# Side-chain replacements in a minibinder against the RecR Toprim domain

The target was the Toprim domain of recombination protein RecR from Synechocystis sp.

Target sequence: SVICVVSDPRDVIALEKTREFRGKYHVLGGVISPMDGIGPEQLTIQPLLHRVSQPEIKEVILAISPSVEGETTTLYLGKLLQPFTKVTRIAFGLP

Starting binder sequence: MSLLDFYEDFVENFSFDEPPEPYVDEGIRLARRDIGDPRLLERFIRLLRGARTGEQLFVIHAQFYVVLRRRARAAQ

The predicted pose of the binder on its target:
């Protein structure tokens, strides 16, 4: 199985409309921003760790908007999840 | 070694199991030398001094890496 990580539930809707992804979604509920006082503990990252540690999960796709905060979140998750599974990063959002 | 090179190395190579203090000290030293924007510098140092875990340290450096990388690209 593959999990696609997004920051916002509306991103799930957008990705479903493309019909290019057939897997599970994980919604973080925001983006990491130390400058705004938003740390990893405020997002659903612990539940994500539990999900990706399951043996049936073979890949995690990080599909977070490429804003400053989104890139920060992607860097952190890539580092955090790398020991557990294959991590793929994609640019999600506007062209 | 530039500040941006330091951040790139940190983001790629830092382990959450490592002691963070050498990275904080070197990061602050390079930031004082290379960041010309006093507001950005003050925010960076304040955040670093408040960091109590390797995860907090990582996300602070990652965010500043992204900010500085983007400014460098915009200045090309």

All structures and binding effects described here are computed predictions, not measurements.

1. The first trial made V66N and V67Y in helix 4 of the starting binder. V66 had rested against target V68 and E71, while V67 only grazed target M35 and V68. It would seem that the pair left predicted affinity lower, so the starting design remained the current lead. N66 formed a hydrogen bond to target T72 but lost E71, and binder E55, A62 and Q63 each lost a contact. The new bond may not have repaid the cost of taking a polar amide out of water, though the bulky Y67 could share the blame.

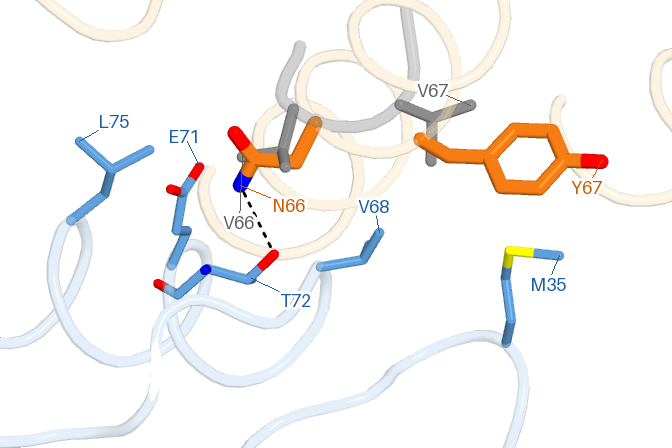
V66N and V67Y near target M35, V68, E71 and T72, with old side chains gray, new ones orange and target residues blue. These views use one predicted model apiece and draw its polar contacts as dashes; the discussion ignores those that don't recur across predictions.

2. V11E in helix 1 was paired with E55M in helix 4. V11 had touched target L75, and E55 had lain against target Y76 and hydrogen-bonded to it. With these replacements, modelled binding came out about equal to that of the current lead, and neither was kept. M55 contacted target P40 and Y76, the E11 backbone bonded to target K79, and binder Y7 reached target L75. These gains perhaps offset the lost bond to Y76 and other losses nearby.

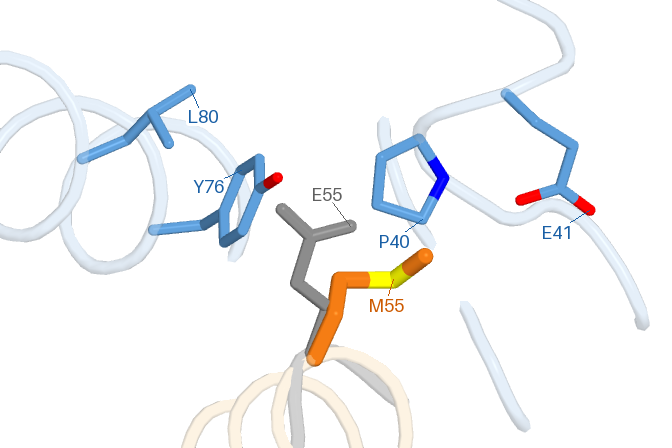
E55M beside target P40, E41, Y76 and L80.

3. E55F and V59K both changed helix 4, where E55 had bonded to target Y76 and V59 had nestled among target I32, P34, P40 and Y76. Relative to the current lead, the pair weakened the predicted association and was dropped. F55 touched target L80 instead of Y76, and both K59 and binder I60 lost target P34. A charged lysine probably suited this nonpolar patch poorly, although its effect was not isolated.

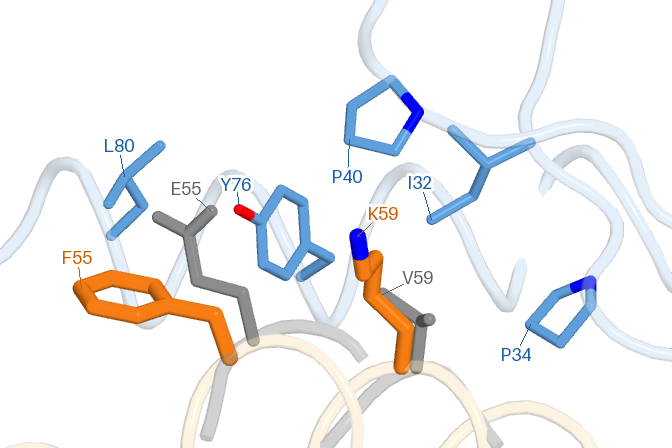
V59K and E55F among target I32, P34, P40, Y76 and L80.

4. E55V and V67W replaced the helix 4 partner of target Y76 and a valine that skimmed target M35 and V68. The computed verdict was essentially unchanged binding, and the current lead stayed. V55 still lay against target Y76 and W67 settled on target V68, while binder R43 lost target M35 and binder F16 lost target L80. The hydrogen bond at position 55 thus appeared dispensable, unless the tryptophan compensated for it.

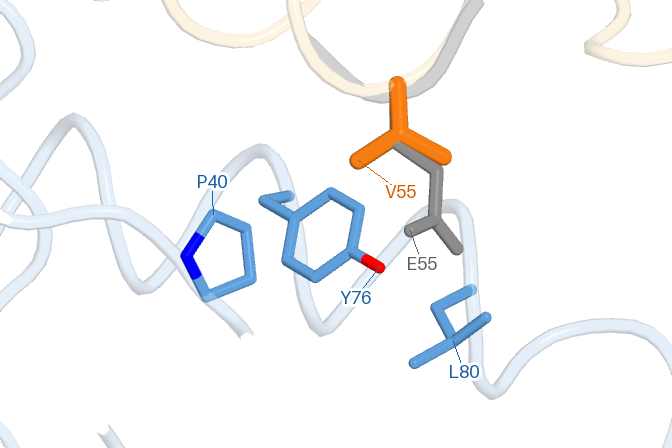
E55V near target P40, Y76 and L80.

5. L47F in helix 3 came with R69N in helix 4. L47 had covered target P34 and M35, and R69 had formed a salt bridge with target E71. For the modelled complex, this was a strongly affinity-reducing change, and it was discarded. F47 retained only M35, and N69 made no lasting contact. Binder R43 also let go of target M35, and binder Q63 lost its bond to target S33. The rigid ring may have disturbed the fit around this target loop while the shorter, neutral asparagine gave up a charge pair.

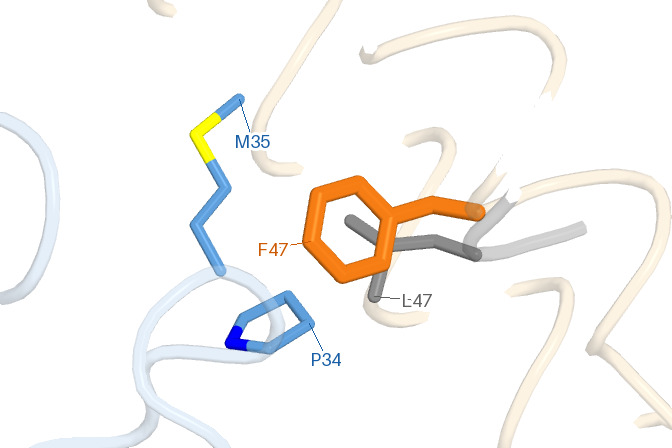
L47F beside target P34 and M35.

6. Y65F and R70D altered helix 4. Y65 had leaned on target L75, while R70 had bonded to the backbone of target P66, touched S67 and V68, and paired with E71. The variant's predicted grip was about as tight as before, and it was not adopted. F65 only brushed target L75, and D70 brought a negative charge close to target E71. Binder V67 gained contact with target M35, but the contacts did not readily explain why the charge reversal was tolerated.

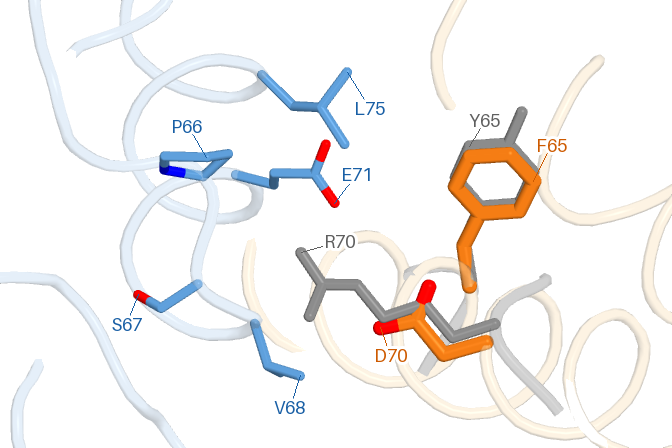
R70D and Y65F with target P66, S67, V68, E71 and L75.

7. A31G in helix 2 accompanied E55H in helix 4. A31 had made no lasting target contact, whereas E55 had touched and hydrogen-bonded to target Y76. It would seem that these replacements left computed affinity higher, and the variant became the current lead. G31 stayed clear of the target, and H55 kept both interactions with Y76. A largely neutral ring that can hydrogen-bond may suit a tyrosine neighbour better than a carboxylate does, but the unchanged contacts could not show which replacement mattered.

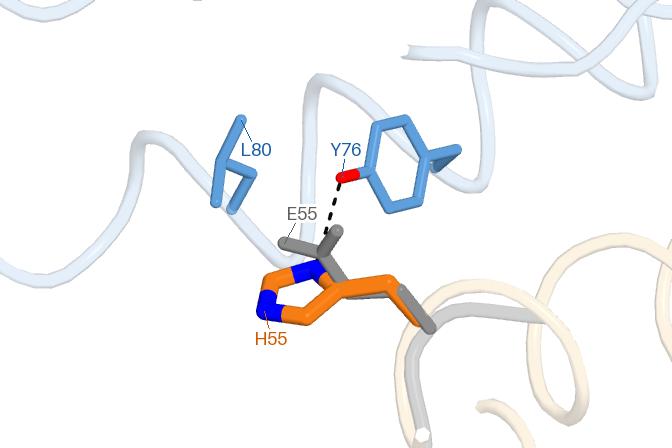
E55H next to target Y76 and L80.

8. Q63D and F64Y were made in helix 4 of the new lead. Q63 had hydrogen-bonded to target S33 and the M35 backbone while fitting against S33, P34, M35 and T72, and F64 had touched target M35. With this pair, predicted binding came out weaker than for the current lead, which stood. Y64 kept M35, but D63 traded both original hydrogen bonds for one to target T72. Aspartate is shorter than glutamine and lacks its hydrogen-bond donor, so it probably could not engage the loop in the same way.

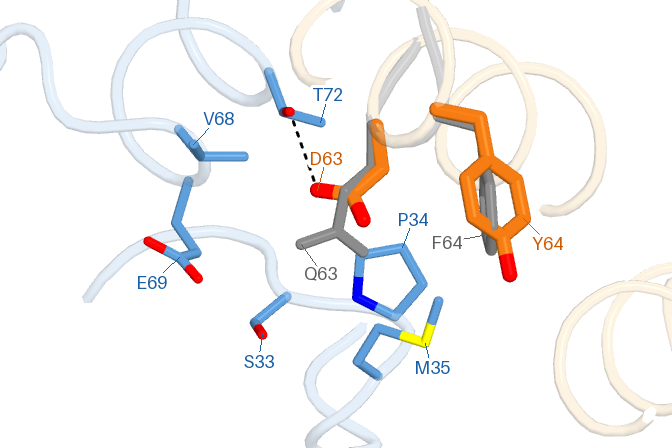
Q63D and F64Y with target S33, P34, M35 and T72.

9. D9R in helix 1 was combined with R70D in helix 4. D9 had no regular target partner, while R70 had engaged target P66, V68 and E71. Relative to the current lead, the replacements weakened the modelled association and were set aside. R9 found no partner either, and D70 merely grazed target V68. Losing the arginine's salt bridge and hydrogen bond was a plausible cost, but R70D had been tolerated in trial 6, so the accompanying replacements or the changed lead probably mattered too.

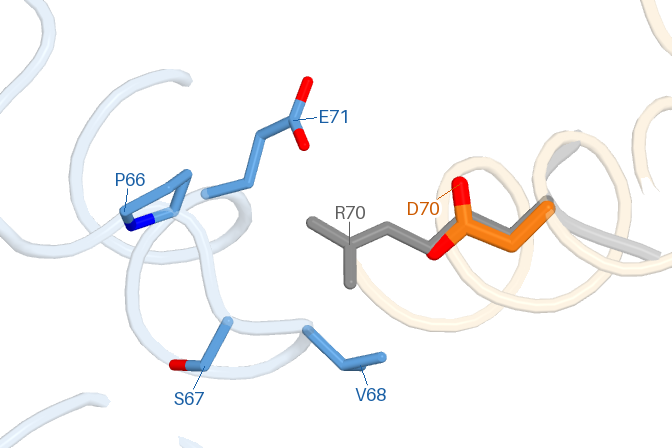
R70D near target P66, S67, V68 and E71.

10. V59L and R70E changed two helix 4 residues: the valine amid target I32, P34, P40 and Y76, and the arginine engaging target P66, V68 and E71. The predicted verdict was slightly reduced binding, so neither was retained. L59 lost target P34 but kept its other neighbours, and E70 sat near the like charge of target E71. Either an imperfect leucine fit or the charge reversal could have caused the small decline.

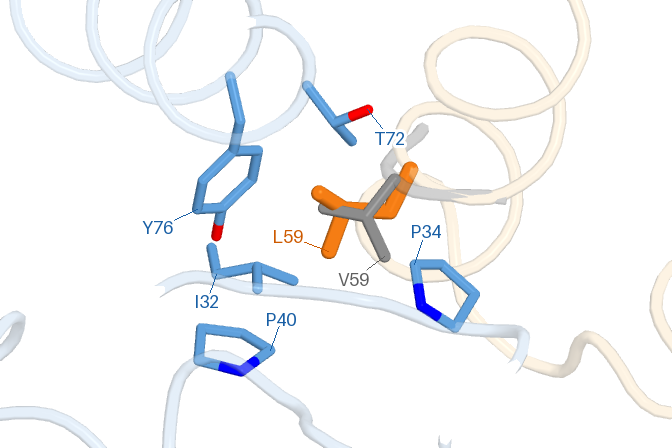
V59L among target I32, P34, P40, T72 and Y76.

11. N13Y in helix 1 was tried with F64M in helix 4. N13 had lightly brushed target K79, and F64 had rested on target M35. In the computed complex, this was a slightly affinity-enhancing change, and both replacements entered the current lead. Y13 still only brushed K79, and M64 preserved the nonpolar contact with M35. The contacts offered no clear reason for the gain.

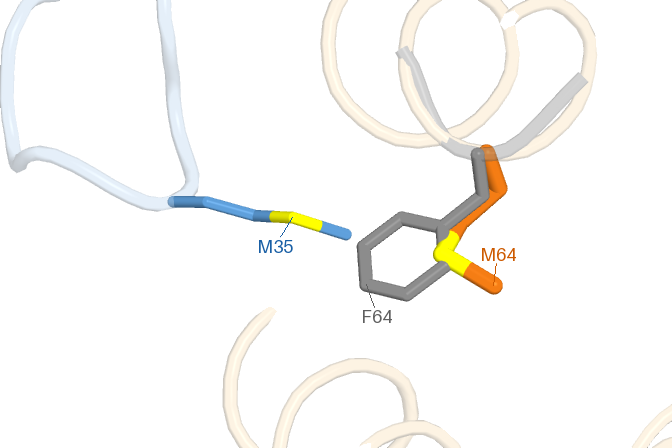
F64M beside target M35.

12. I60M and Y65M placed methionines in helix 4, where I60 had contacted target P34 and Y65 by now only skimmed target L75. The variant's modelled grip was looser than before, and it was dropped. M60 kept P34 and M65 made fuller contact with L75, but binder R69 lost its salt bridge to target E71. That loss, or the cost of ordering two flexible side chains, may have outweighed the added packing.

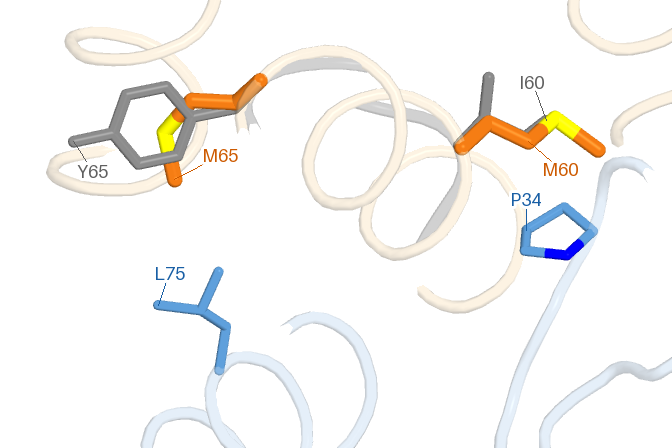
I60M and Y65M with target P34 and L75.

13. Q63H and V66H were made together in helix 4. Q63 had hydrogen-bonded to target S33 and the M35 backbone, and V66 had lain against target V68 and E71. It would seem that the histidines left predicted affinity far lower, and the current lead stayed. H66 kept the valine's neighbours, but H63 made neither hydrogen bond. Binder V59 and I60 lost target P34, and binder R43 lost its bond to target M35, suggesting that one or both rings unsettled the fit along that loop.

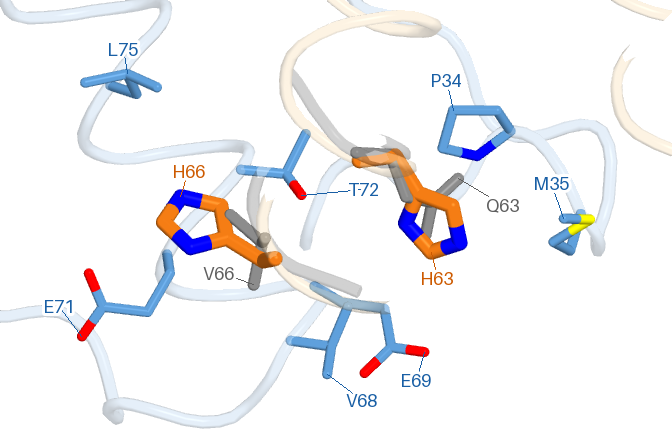
Q63H and V66H near target P34, M35, V68, E71 and T72.

14. F16Y, in the loop after helix 1, was paired with V66N in helix 4. F16 had sat against target Y76, K79 and L80, and V66 against target V68 and E71. With these replacements, computed binding came out much weaker than for the current lead, and both were discarded. Y16 added a hydrogen bond to the backbone of target Y76, and N66 bonded to target T72 and the V68 backbone, while binder E12 and R43 lost their bonds to the target. As in trial 1, the new polar groups may have cost more in lost hydration than their bonds returned.

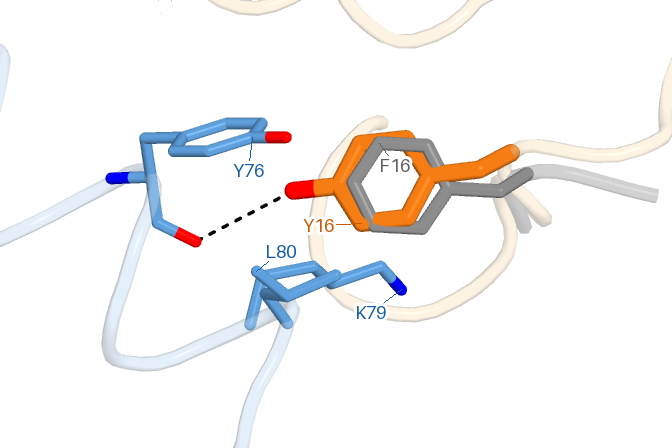
F16Y beside target Y76, K79 and L80.

15. R43K in helix 3 came with V67L in helix 4. R43 had touched target M35 and bonded to its backbone, while V67 had only grazed target M35 and V68. Relative to the current lead, the pair did not appreciably alter the predicted association and was not kept. K43 reproduced both arginine interactions, and L67 and binder L40 reached target M35. Another long, positive donor apparently served at position 43, and the extra packing brought no evident benefit.

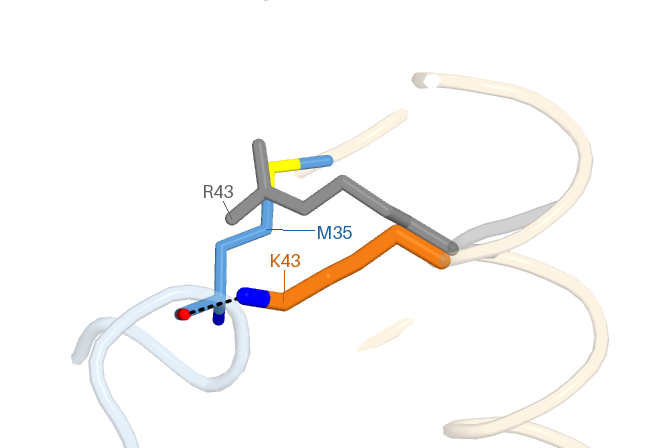
R43K next to target M35.

16. M64L and V66H changed helix 4, where M64 had touched target M35 and V66 had touched target V68 and E71. The modelled verdict was reduced binding, leaving the current lead in place. L64 had no lasting target contact. H66 reached target T72 and L75 and hydrogen-bonded to E71, but binder A62 and Q63 lost L75 and T72, respectively. The histidine may have crowded out its neighbours, although the lost contact at position 64 could also have contributed.

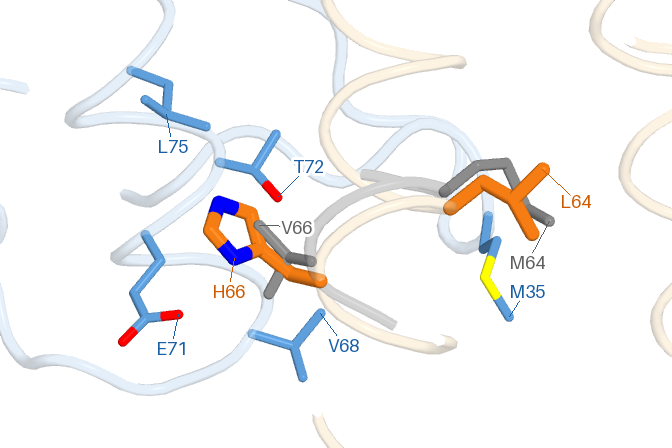
V66H and M64L with target M35, V68, E71, T72 and L75.

17. E18D changed a binder loop residue with no regular target contact, and M64F restored phenylalanine where M64 had rested on target M35. For the complex, this was predicted to be an affinity-enhancing change, and the variant became the current lead. D18 stayed off the target, and F64 lay against M35. A rigid ring may have offered a better surface there, but the opposite exchange had accompanied a slight gain in trial 11, so the replacements at positions 13 and 18 may have mattered in ways the contacts did not reveal.

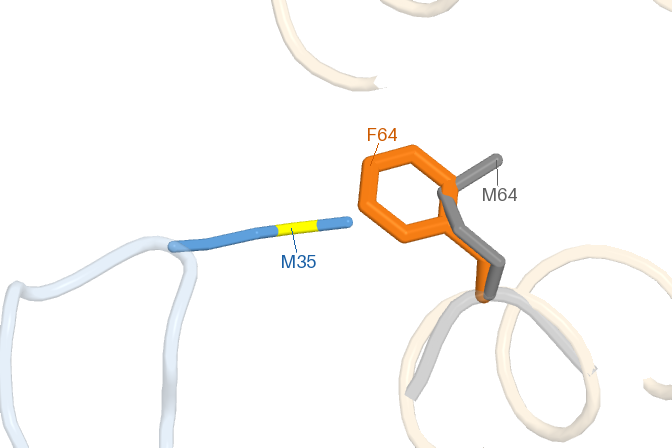
M64F beside target M35.

The best design overall was the trial 17 variant, which carried N13Y, E18D, A31G and E55H and was predicted to bind far better than the starting design.

Final binder sequence: MSLLDFYEDFVEYFSFDDPPEPYVDEGIRLGRRDIGDPRLLERFIRLLRGARTGHQLFVIHAQFYVVLRRRARAAQ

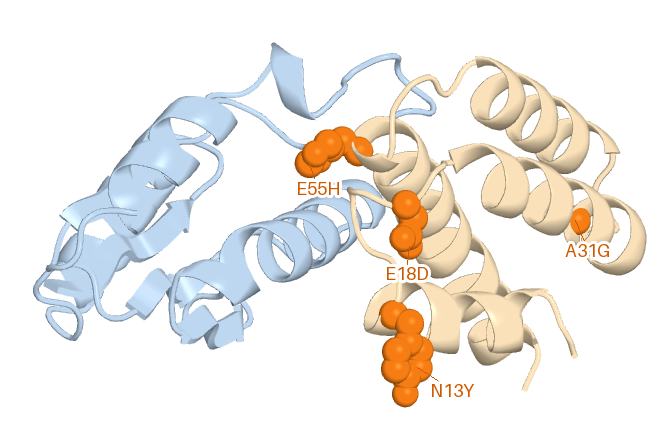
The whole final complex, with the target pale blue, the binder pale orange and the side chains that differ from the start as orange spheres.

In the confidently modelled final interface, binder helix 4 carried most of the contacts. Around the target loop from I32 to M35, the predictions favored a compact nonpolar V59 and a glutamine at position 63 to hydrogen-bond with the loop, supported by binder L47, I60 and F64 and by arginine or lysine at position 43. Along the target helix, they favored a small nonpolar V66 against target V68, with binder R69 and R70 facing the acidic E71, though the evidence for R70 was mixed. Binder F16 and F58 covered target Y76 and K79. Nearby, position 55 tolerated several side chains, with histidine present in the best design.

The predictions generally disfavored variants with a charge at binder position 59, aspartate or histidine at 63, asparagine or histidine at 66, or an acid at 70, as well as those that lost the R69 salt bridge or carried L47F or F16Y. Because replacements came in pairs, each of these preferences is an inference. Overall, the predictions favored preserving snug nonpolar packing and the existing hydrogen bonds over adding new polar contacts at their expense.